An arginine set directly beside a glutamate on a helix is the most distinctive residue at this site on a bacterial protein with a polymerase beta nucleotidyltransferase domain. Around the pair lie small and aliphatic helical residues, further charges and a short loop. The binder is a nanobody, and both chains are numbered sequentially, without any antibody scheme. Every structure and every effect on binding described here is computed rather than measured.

Target sequence: MEPLDQAIEVIETALGTDRIRVERIILFGSRARGEEHSDSDWDLYVLVDRDLPFSHKRRLITLIKRELARRRIPNDVIIASLTRFEQFKDHPSHLAHAIAEEGIPVR

Starting nanobody: QVQLVETGGGLVQPGGSLRLSCTASGFDFSKSIMTWYRQAPGKQRELVAVIMTSESNTNYTDSVRGRFTISRDNTKNMVYLQMNSLKPEDTAVYYCNVNRPNSWGQGTQVTVSS

Co-folded model of the target and the binder:
Amino acid sequence: MEPLDQAIEVIETALGTDRIRVERIILFGSRARGEEHSDSDWDLYVLVDRDLPFSHKRRLITLIKRELARRRIPNDVIIASLTRFEQFKDHPSHLAHAIAEEGIPVR
Amino acid sequence: QVQLVETGGGLVQPGGSLRLSCTASGFDFSKSIMTWYRQAPGKQRELVAVIMTSESNTNYTDSVRGRFTISRDNTKNMVYLQMNSLKPEDTAVYYCNVNRPNSWGQGTQVTVSS
Repeated sequence: MEPLDQAIEVIETALGTDRIRVERIILFGSRARGEEHSDSDWDLYVLVDRDLPFSHKRRLITLIKRELARRRIPNDVIIASLTRFEQFKDHPSHLAHAIAEEGIPVR
Repeated sequence: QVQLVETGGGLVQPGGSLRLSCTASGFDFSKSIMTWYRQAPGKQRELVAVIMTSESNTNYTDSVRGRFTISRDNTKNMVYLQMNSLKPEDTAVYYCNVNRPNSWGQGTQVTVSS
């Protein structure tokens, strides 16, 4: 199974345990730009159905990164609400803008 | 062919404990994420606990956190759910699940009643 498919499985499982719906997963960074090396990170922006407190996001990201590390899948995972993404995607200084400009939806 | 068989359900008083077991076959168990779900009468099936391929990499729905413990034994192809401090709200049919391939057991009834 390809690394991206494995990362998506881990992300959806972790969030599903907390009853958080994954609305979209967007690949960004060097792999989205076609500038990757074989060991480049899988940079994934995960859009969910609600705002999450910072401590909750941290716990979920820790669980995901621990599993992906055991699978030797280098990664960077960011969790944000779809509503906030839509709100800030047109603000040039916000990360959401960069994701909207160069990201590739993978889920 | 994938088979998942749950055992260990029963009737228990509030505050009691039960241990559920799931025997798995027909897939690469040690490389699979395993999950317990439950379904109470008239409700949708809900995720209870997940264990990743690492035995220590687990997560729980909030209502059972601190009371339930999921574990696995890769040498026996078994998944367990230790349920402590049981409440009437935990009454449900409990199902073992593997996501890939997506397969379910027949379930085991847990009833918490005074």

The starting design has no reliable modelled position on the target. Each variant is built on the best design so far and compared with it.

Predicted binding rises with S54D, in the nanobody's CDR2. The complex now has a defined arrangement, in which the aspartate forms a salt bridge with the target's R66. A carboxylate offers that arginine a complementary charge, which serine cannot, and this plausibly helps fix the binder in place. The replacement is kept.

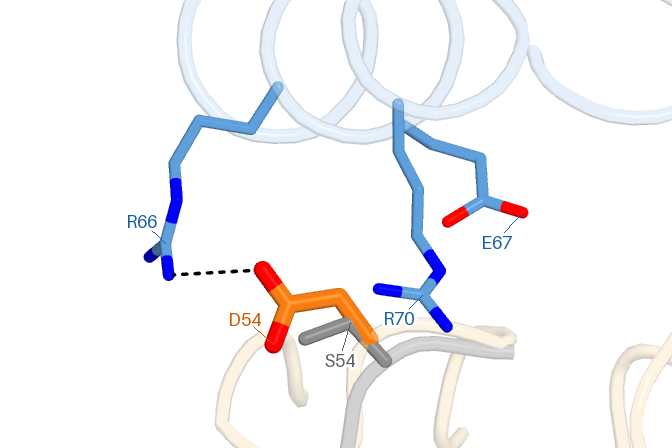
S54D beside the target's R66, E67 and R70, with the old side chain in gray, the new one in orange and target residues in blue. In every panel, a dashed line is a polar contact in that particular model; the text counts only contacts that most of the models share.

Were the binder to take on M52R, also in CDR2, the expected result would be a large loss of binding. The methionine rests against the target's A14 and E67, whereas the arginine variant finds no dependable placement. E67 might look like a partner for it, but burying a charged group beside an alanine is probably too costly.

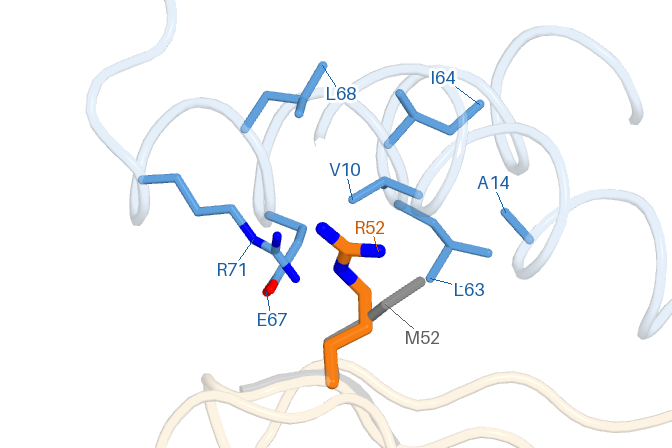
M52R laid onto the earlier design's pose, near the target's V10, A14, L63 and E67.

When N99V is introduced in CDR3, predicted binding holds about steady. The asparagine donates a hydrogen bond to the target's E9, and the valine simply leans against the same residue. The two kinds of contact seem to be worth about the same here, and the best design so far retains N99.

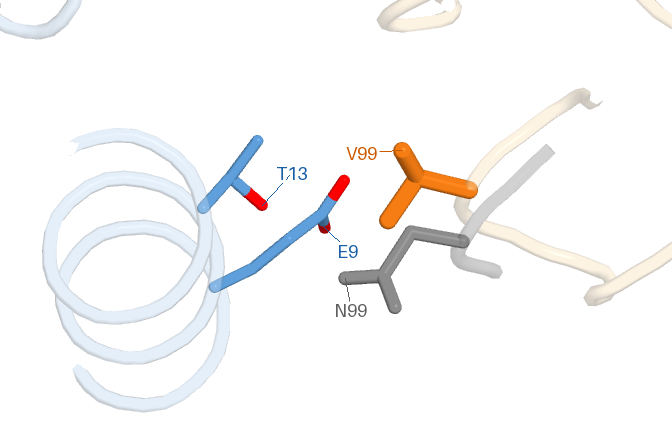
N99V next to the target's E9 and T13.

Given M52S, modelled binding drops sharply, and the binder no longer settles on the target. Serine is too short to fill the space that methionine occupies against the target's A14 and E67. Taken with the arginine result, this suggests that the position needs nonpolar bulk.

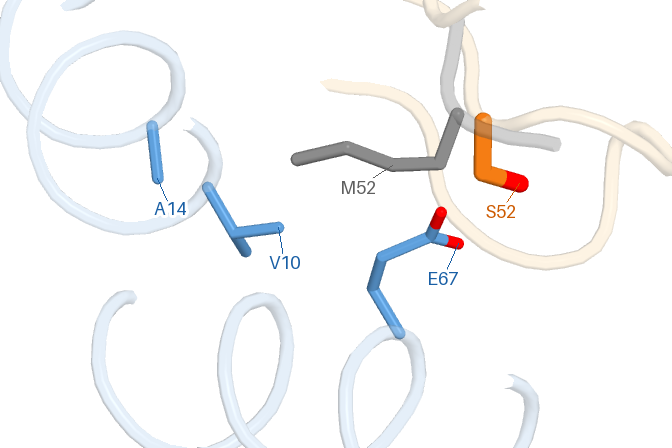
M52S laid onto the earlier design's pose, with the target's V10, A14 and E67.

With N57K in CDR2, the prediction is a large loss of binding. The asparagine hydrogen-bonds to the backbone of the target's L63 and lies against L63 and R66. Lysine would bring a positive charge close to that arginine, which may be why no convincing complex emerges.

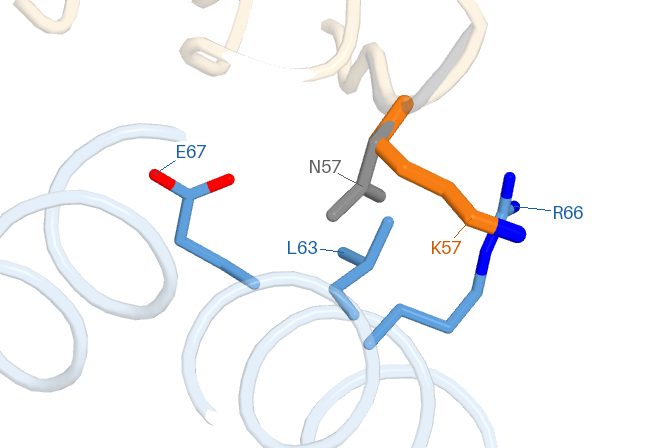
N57K laid onto the earlier design's pose, near the target's L63, R66 and E67.

When N57S + N99D is introduced, predicted binding declines steeply and the docking becomes uncertain. Serine offers less surface to the target's L63 and R66, while aspartate puts a negative charge where N99 donated a hydrogen bond to the target's E9. Either could do harm, and this variant cannot separate them.

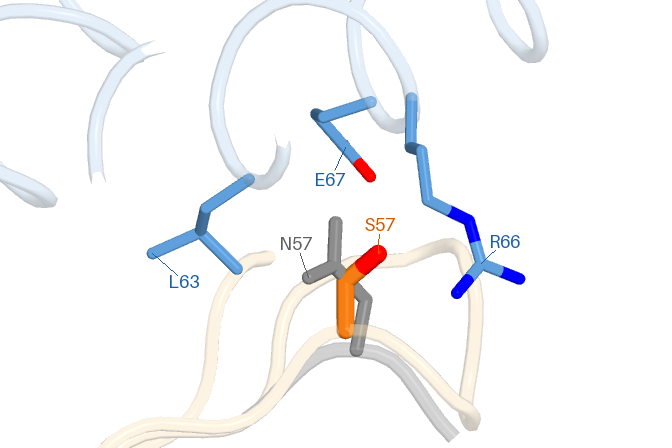
N57S, one of the paired replacements, beside the target's L63, R66 and E67.

Computed binding falls far with N57R. The asparagine's contacts with the target's L63 and R66 give way to a model with no trustworthy interface. Both basic side chains have now behaved alike here, consistent with repulsion from R66 or with a poor fit for a long, charged group beside L63.

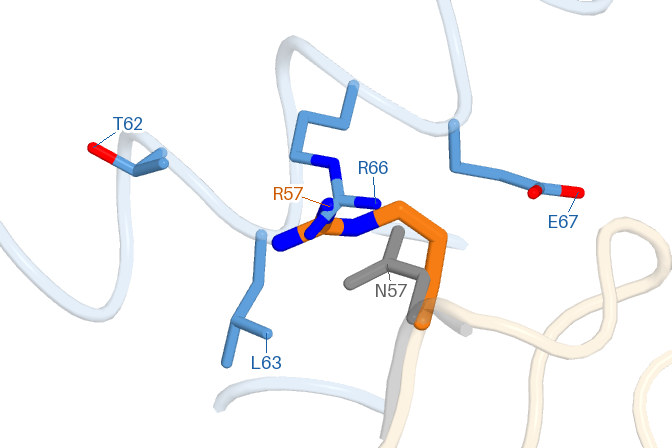
N57R laid onto the earlier design's pose, among the target's T62, L63, R66 and E67.

Were the binder to take on R100T in CDR3, the result would be an improvement in predicted binding. The arginine lies against the target's M1 and E9 without forming a salt bridge. Threonine still touches M1 and adds a hydrogen bond to E9, so a short hydroxyl side chain appears to engage this glutamate more usefully than a long, flexible cation. T100 joins D54 in the best design so far.

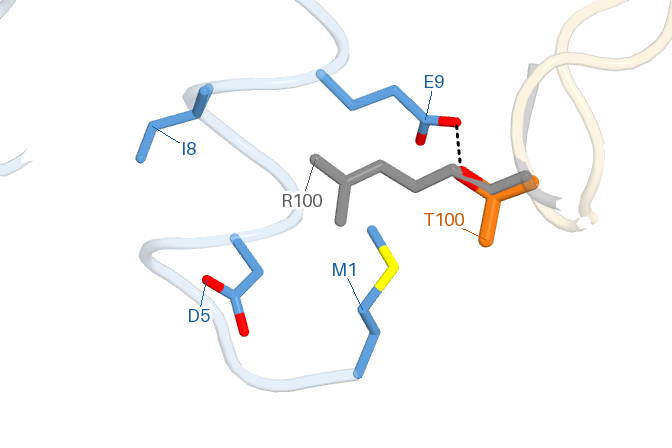
R100T with the target's M1, D5, I8 and E9.

When D54Q is introduced, modelled binding declines. The aspartate pairs with the target's R66 and rests against R70, but the neutral glutamine only grazes R66 and E67. The binder's M52 picks up the target's V10 and T13, while its I33 loses V10 and its N57 loses R66. That reshuffling apparently does not make up for the missing charge.

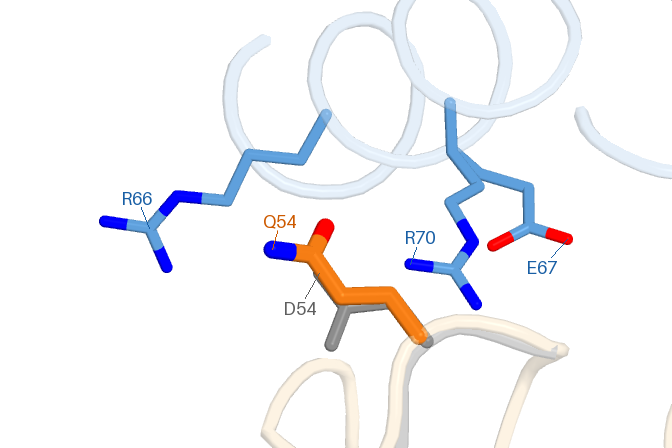
D54Q beside the target's R66, E67 and R70.

Given D54K, predicted binding drops a long way, leaving no well-defined complex. The replacement removes the salt bridge and puts a positive charge by the target's R66 and R70. Repulsion would explain why this costs more than the neutral glutamine does.

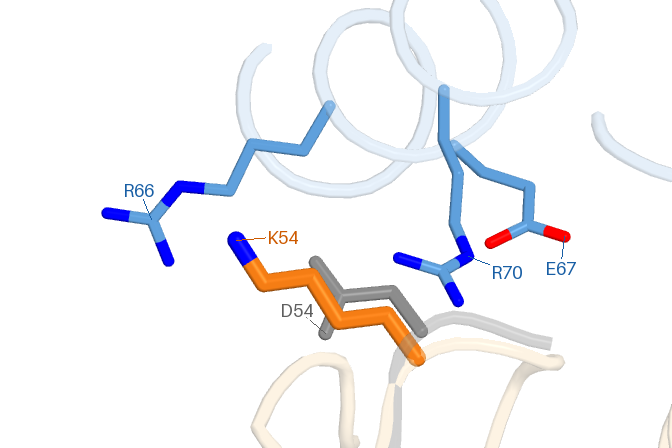
D54K with the target's R66, E67 and R70.

D54Y is expected to bring a loss of binding. The ring lies against the target's R70, but the salt bridge to R66 goes, as does the contact between the binder's N57 and R66. The binder's I33 and M52 gain the target's T13, and M52 also reaches L63. As with glutamine, a neutral residue preserves the complex yet seems a weaker match for the arginines.

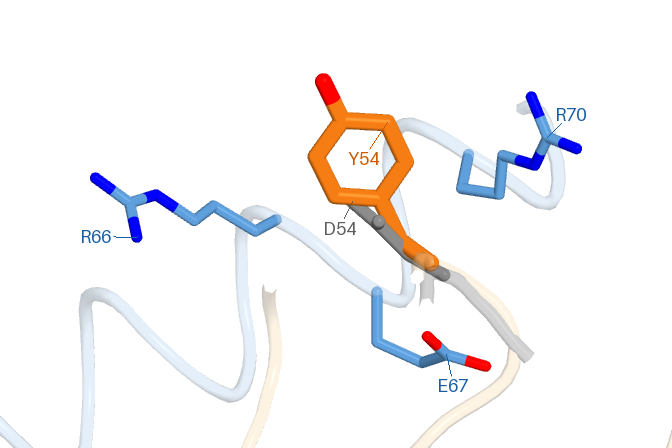
D54Y near the target's R66, E67 and R70.

When D54R is introduced, computed binding deteriorates severely. Where aspartate paired with the target's R66, there is now another arginine, and the binder has no assured position. This mirrors lysine and strengthens the inference that positive charge is unwelcome beside R66 and R70.

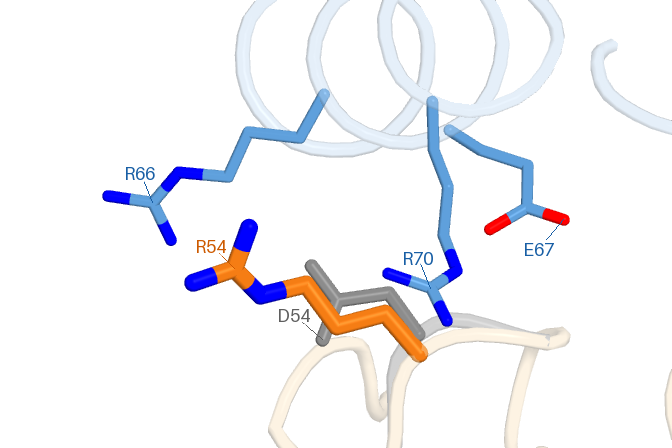
D54R alongside the target's R66, E67 and R70.

Predicted binding also falls sharply with D54P, and again the placement is unreliable. Proline has no charge to offer the target's R66, but neither do glutamine and tyrosine, which cost less. Its ring restricts the backbone and removes the amide hydrogen, so it may also distort CDR2. D54 stays.

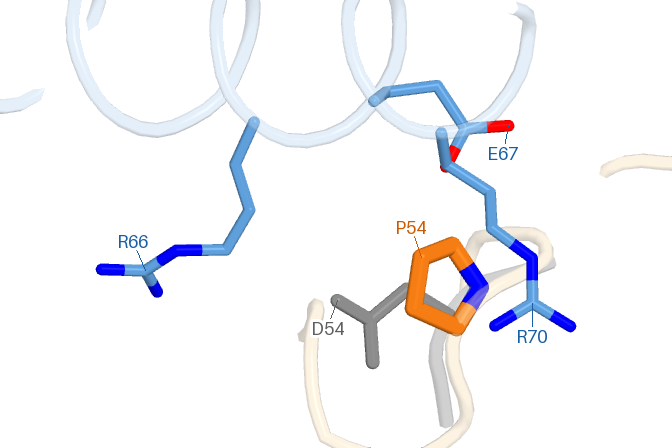
D54P next to the target's R66, E67 and R70.

Were the binder to take on N57L + N99V, the predicted result would be a large improvement. Leucine gives up the hydrogen bond to the backbone of the target's L63 and nestles against L63, R66 and E67, whose side chains all offer aliphatic carbon. Valine again trades a hydrogen bond to the target's E9 for simple contact. Elsewhere, the binder's L47 reaches the target's G16 and its M52 reaches L63, while its D54 and S56 lose their salt bridge and hydrogen bond, respectively, to R66.

Since N99V alone made little difference in an earlier design, leucine is the likelier source of the gain, though it is never tested by itself. The D54 salt bridge is evidently dispensable in this arrangement. Both replacements are carried forward.

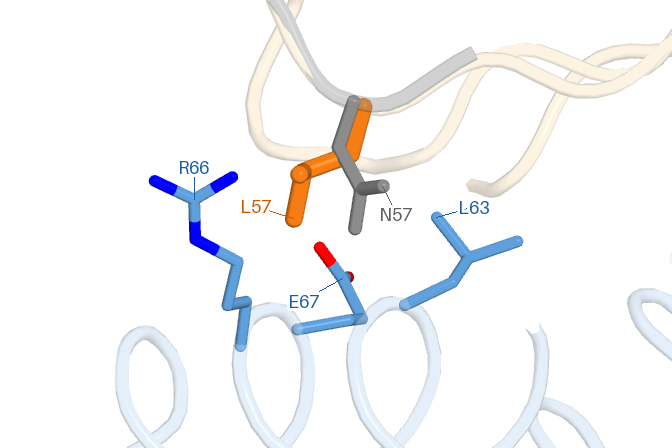
N57L, one of the paired replacements, with the target's L63, R66 and E67.

When T53R is introduced in CDR2, modelled binding declines steeply. The threonine fits against the target's E67 and hydrogen-bonds to it through both backbone and side chain. With arginine, no credible complex is found. It probably cannot reproduce that close geometry, and it brings positive charge near the target's R70 and R71.

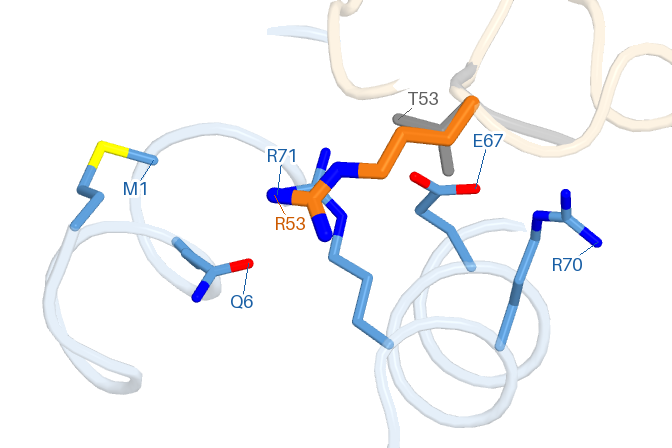
T53R laid onto the earlier design's pose, near the target's E67, R70 and R71.

Given M52F + T100R, predicted binding drops heavily. Phenylalanine keeps the methionine's contacts with the target's A14, L63 and E67 and adds T13. Arginine replaces the threonine's hydrogen bond to the target's E9 with a salt bridge and touches M1, while the binder's L47 loses the target's G16. These mostly reasonable contacts do not explain the loss, and neither replacement can be singled out from this variant.

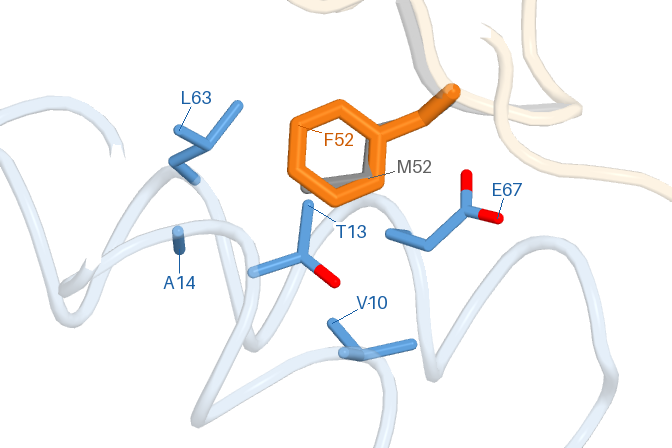
M52F, one of the paired replacements, among the target's V10, T13, A14, L63 and E67.

With T100R alone, the computed result is again a large loss of binding. The arginine touches the target's M1, but the hydrogen bond to E9 is gone, and the binder's T53 no longer fits snugly against the target's E67. This supports the preference for threonine. It also means that the previous loss need not be the fault of phenylalanine.

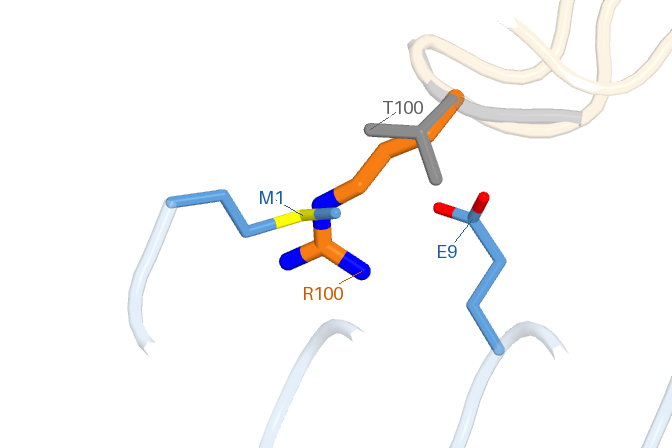
T100R beside the target's M1 and E9.

When K31L + T100R is introduced, predicted binding declines, though less steeply. Position 31, in CDR1, makes no lasting contact with the target as either lysine or leucine. The arginine touches the target's M1 and this time forms a salt bridge with E9, yet the variant still trails the threonine design. Leucine may soften the loss indirectly, but its contacts give no reason why. T100 stays.

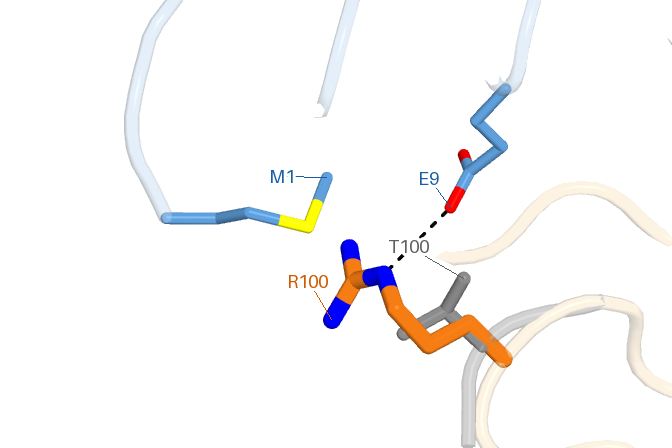
T100R, as paired with K31L, near the target's M1 and E9.

Modelled binding rises with V50Y in CDR2. Valine touches the target's T13 and T17; tyrosine keeps both, extends to A14 and L63, and hydrogen-bonds to the backbone of A14. The binder's M52 gains the target's T13 too. In exchange, the binder's N59 loses its contacts with the target's A14, T17 and D18, and the binder's D62 comes close to the like-charged D18. Covering this patch with a ring that also satisfies a backbone group seems to outweigh those costs, and the replacement is kept.

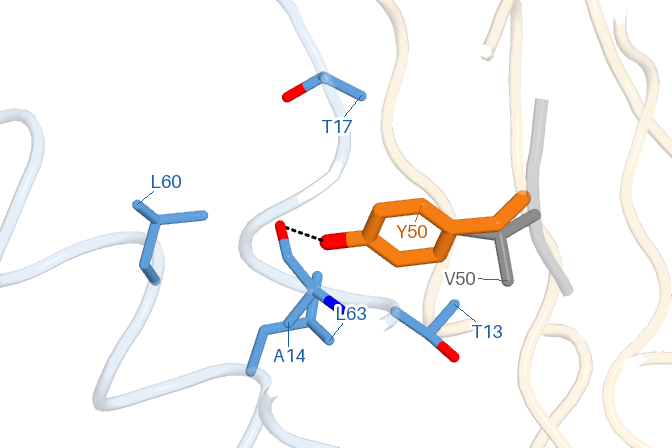
V50Y among the target's T13, A14, T17, L60 and L63.

The best design overall carries V50Y + S54D + N57L + N99V + R100T. It has a confidently modelled interface and is predicted to bind far better than the start.

Final nanobody: QVQLVETGGGLVQPGGSLRLSCTASGFDFSKSIMTWYRQAPGKQRELVAYIMTDESLTNYTDSVRGRFTISRDNTKNMVYLQMNSLKPEDTAVYYCNVVTPNSWGQGTQVTVSS

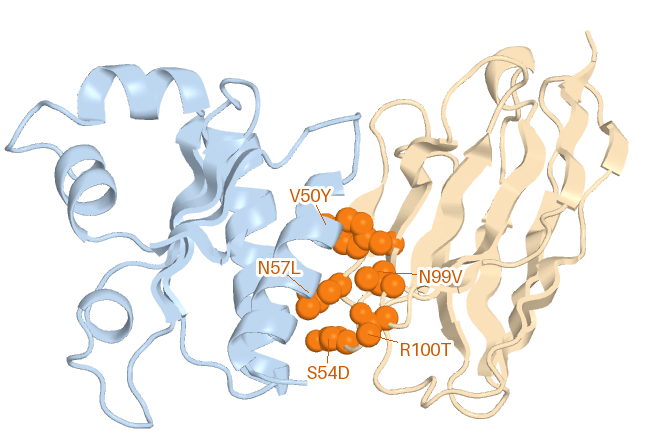
The final complex, with the target in pale blue, the binder in pale orange and the side chains that differ from the start as orange spheres.

For this target, the predictions favor an interface carried mainly by CDR2, with uncharged, largely nonpolar bulk at its centre. Tyrosine at 50 and methionine at 52 cover the target's T13, A14 and L63, and leucine at 57 lies along R66 and E67. Beside them, short polar residues do well: T53 hydrogen-bonds to the target's E67 and R70, and S56 to R66. Aspartate is the favored choice at 54, although in the final model it rests against R70 and bonds to E67 through its backbone, without the earlier salt bridge.

In CDR3, the target's E9 is best served by threonine at 100, with valine or asparagine acceptable at 99. The binder's I33 also meets the target's E9, V10 and T13. Framework residues hold the target's loop, with E46 pairing with R19, L47 against G16 and T17, and T61 and the backbone of D62 bonding to D18, though these positions are never varied.

The predictions disfavor arginine at 52, 53, 54, 57 and 100, lysine at 54 and 57, serine at 52 and proline at 54. Even next to the target's glutamates, they prefer a close-fitting neutral side chain to a long, positively charged one.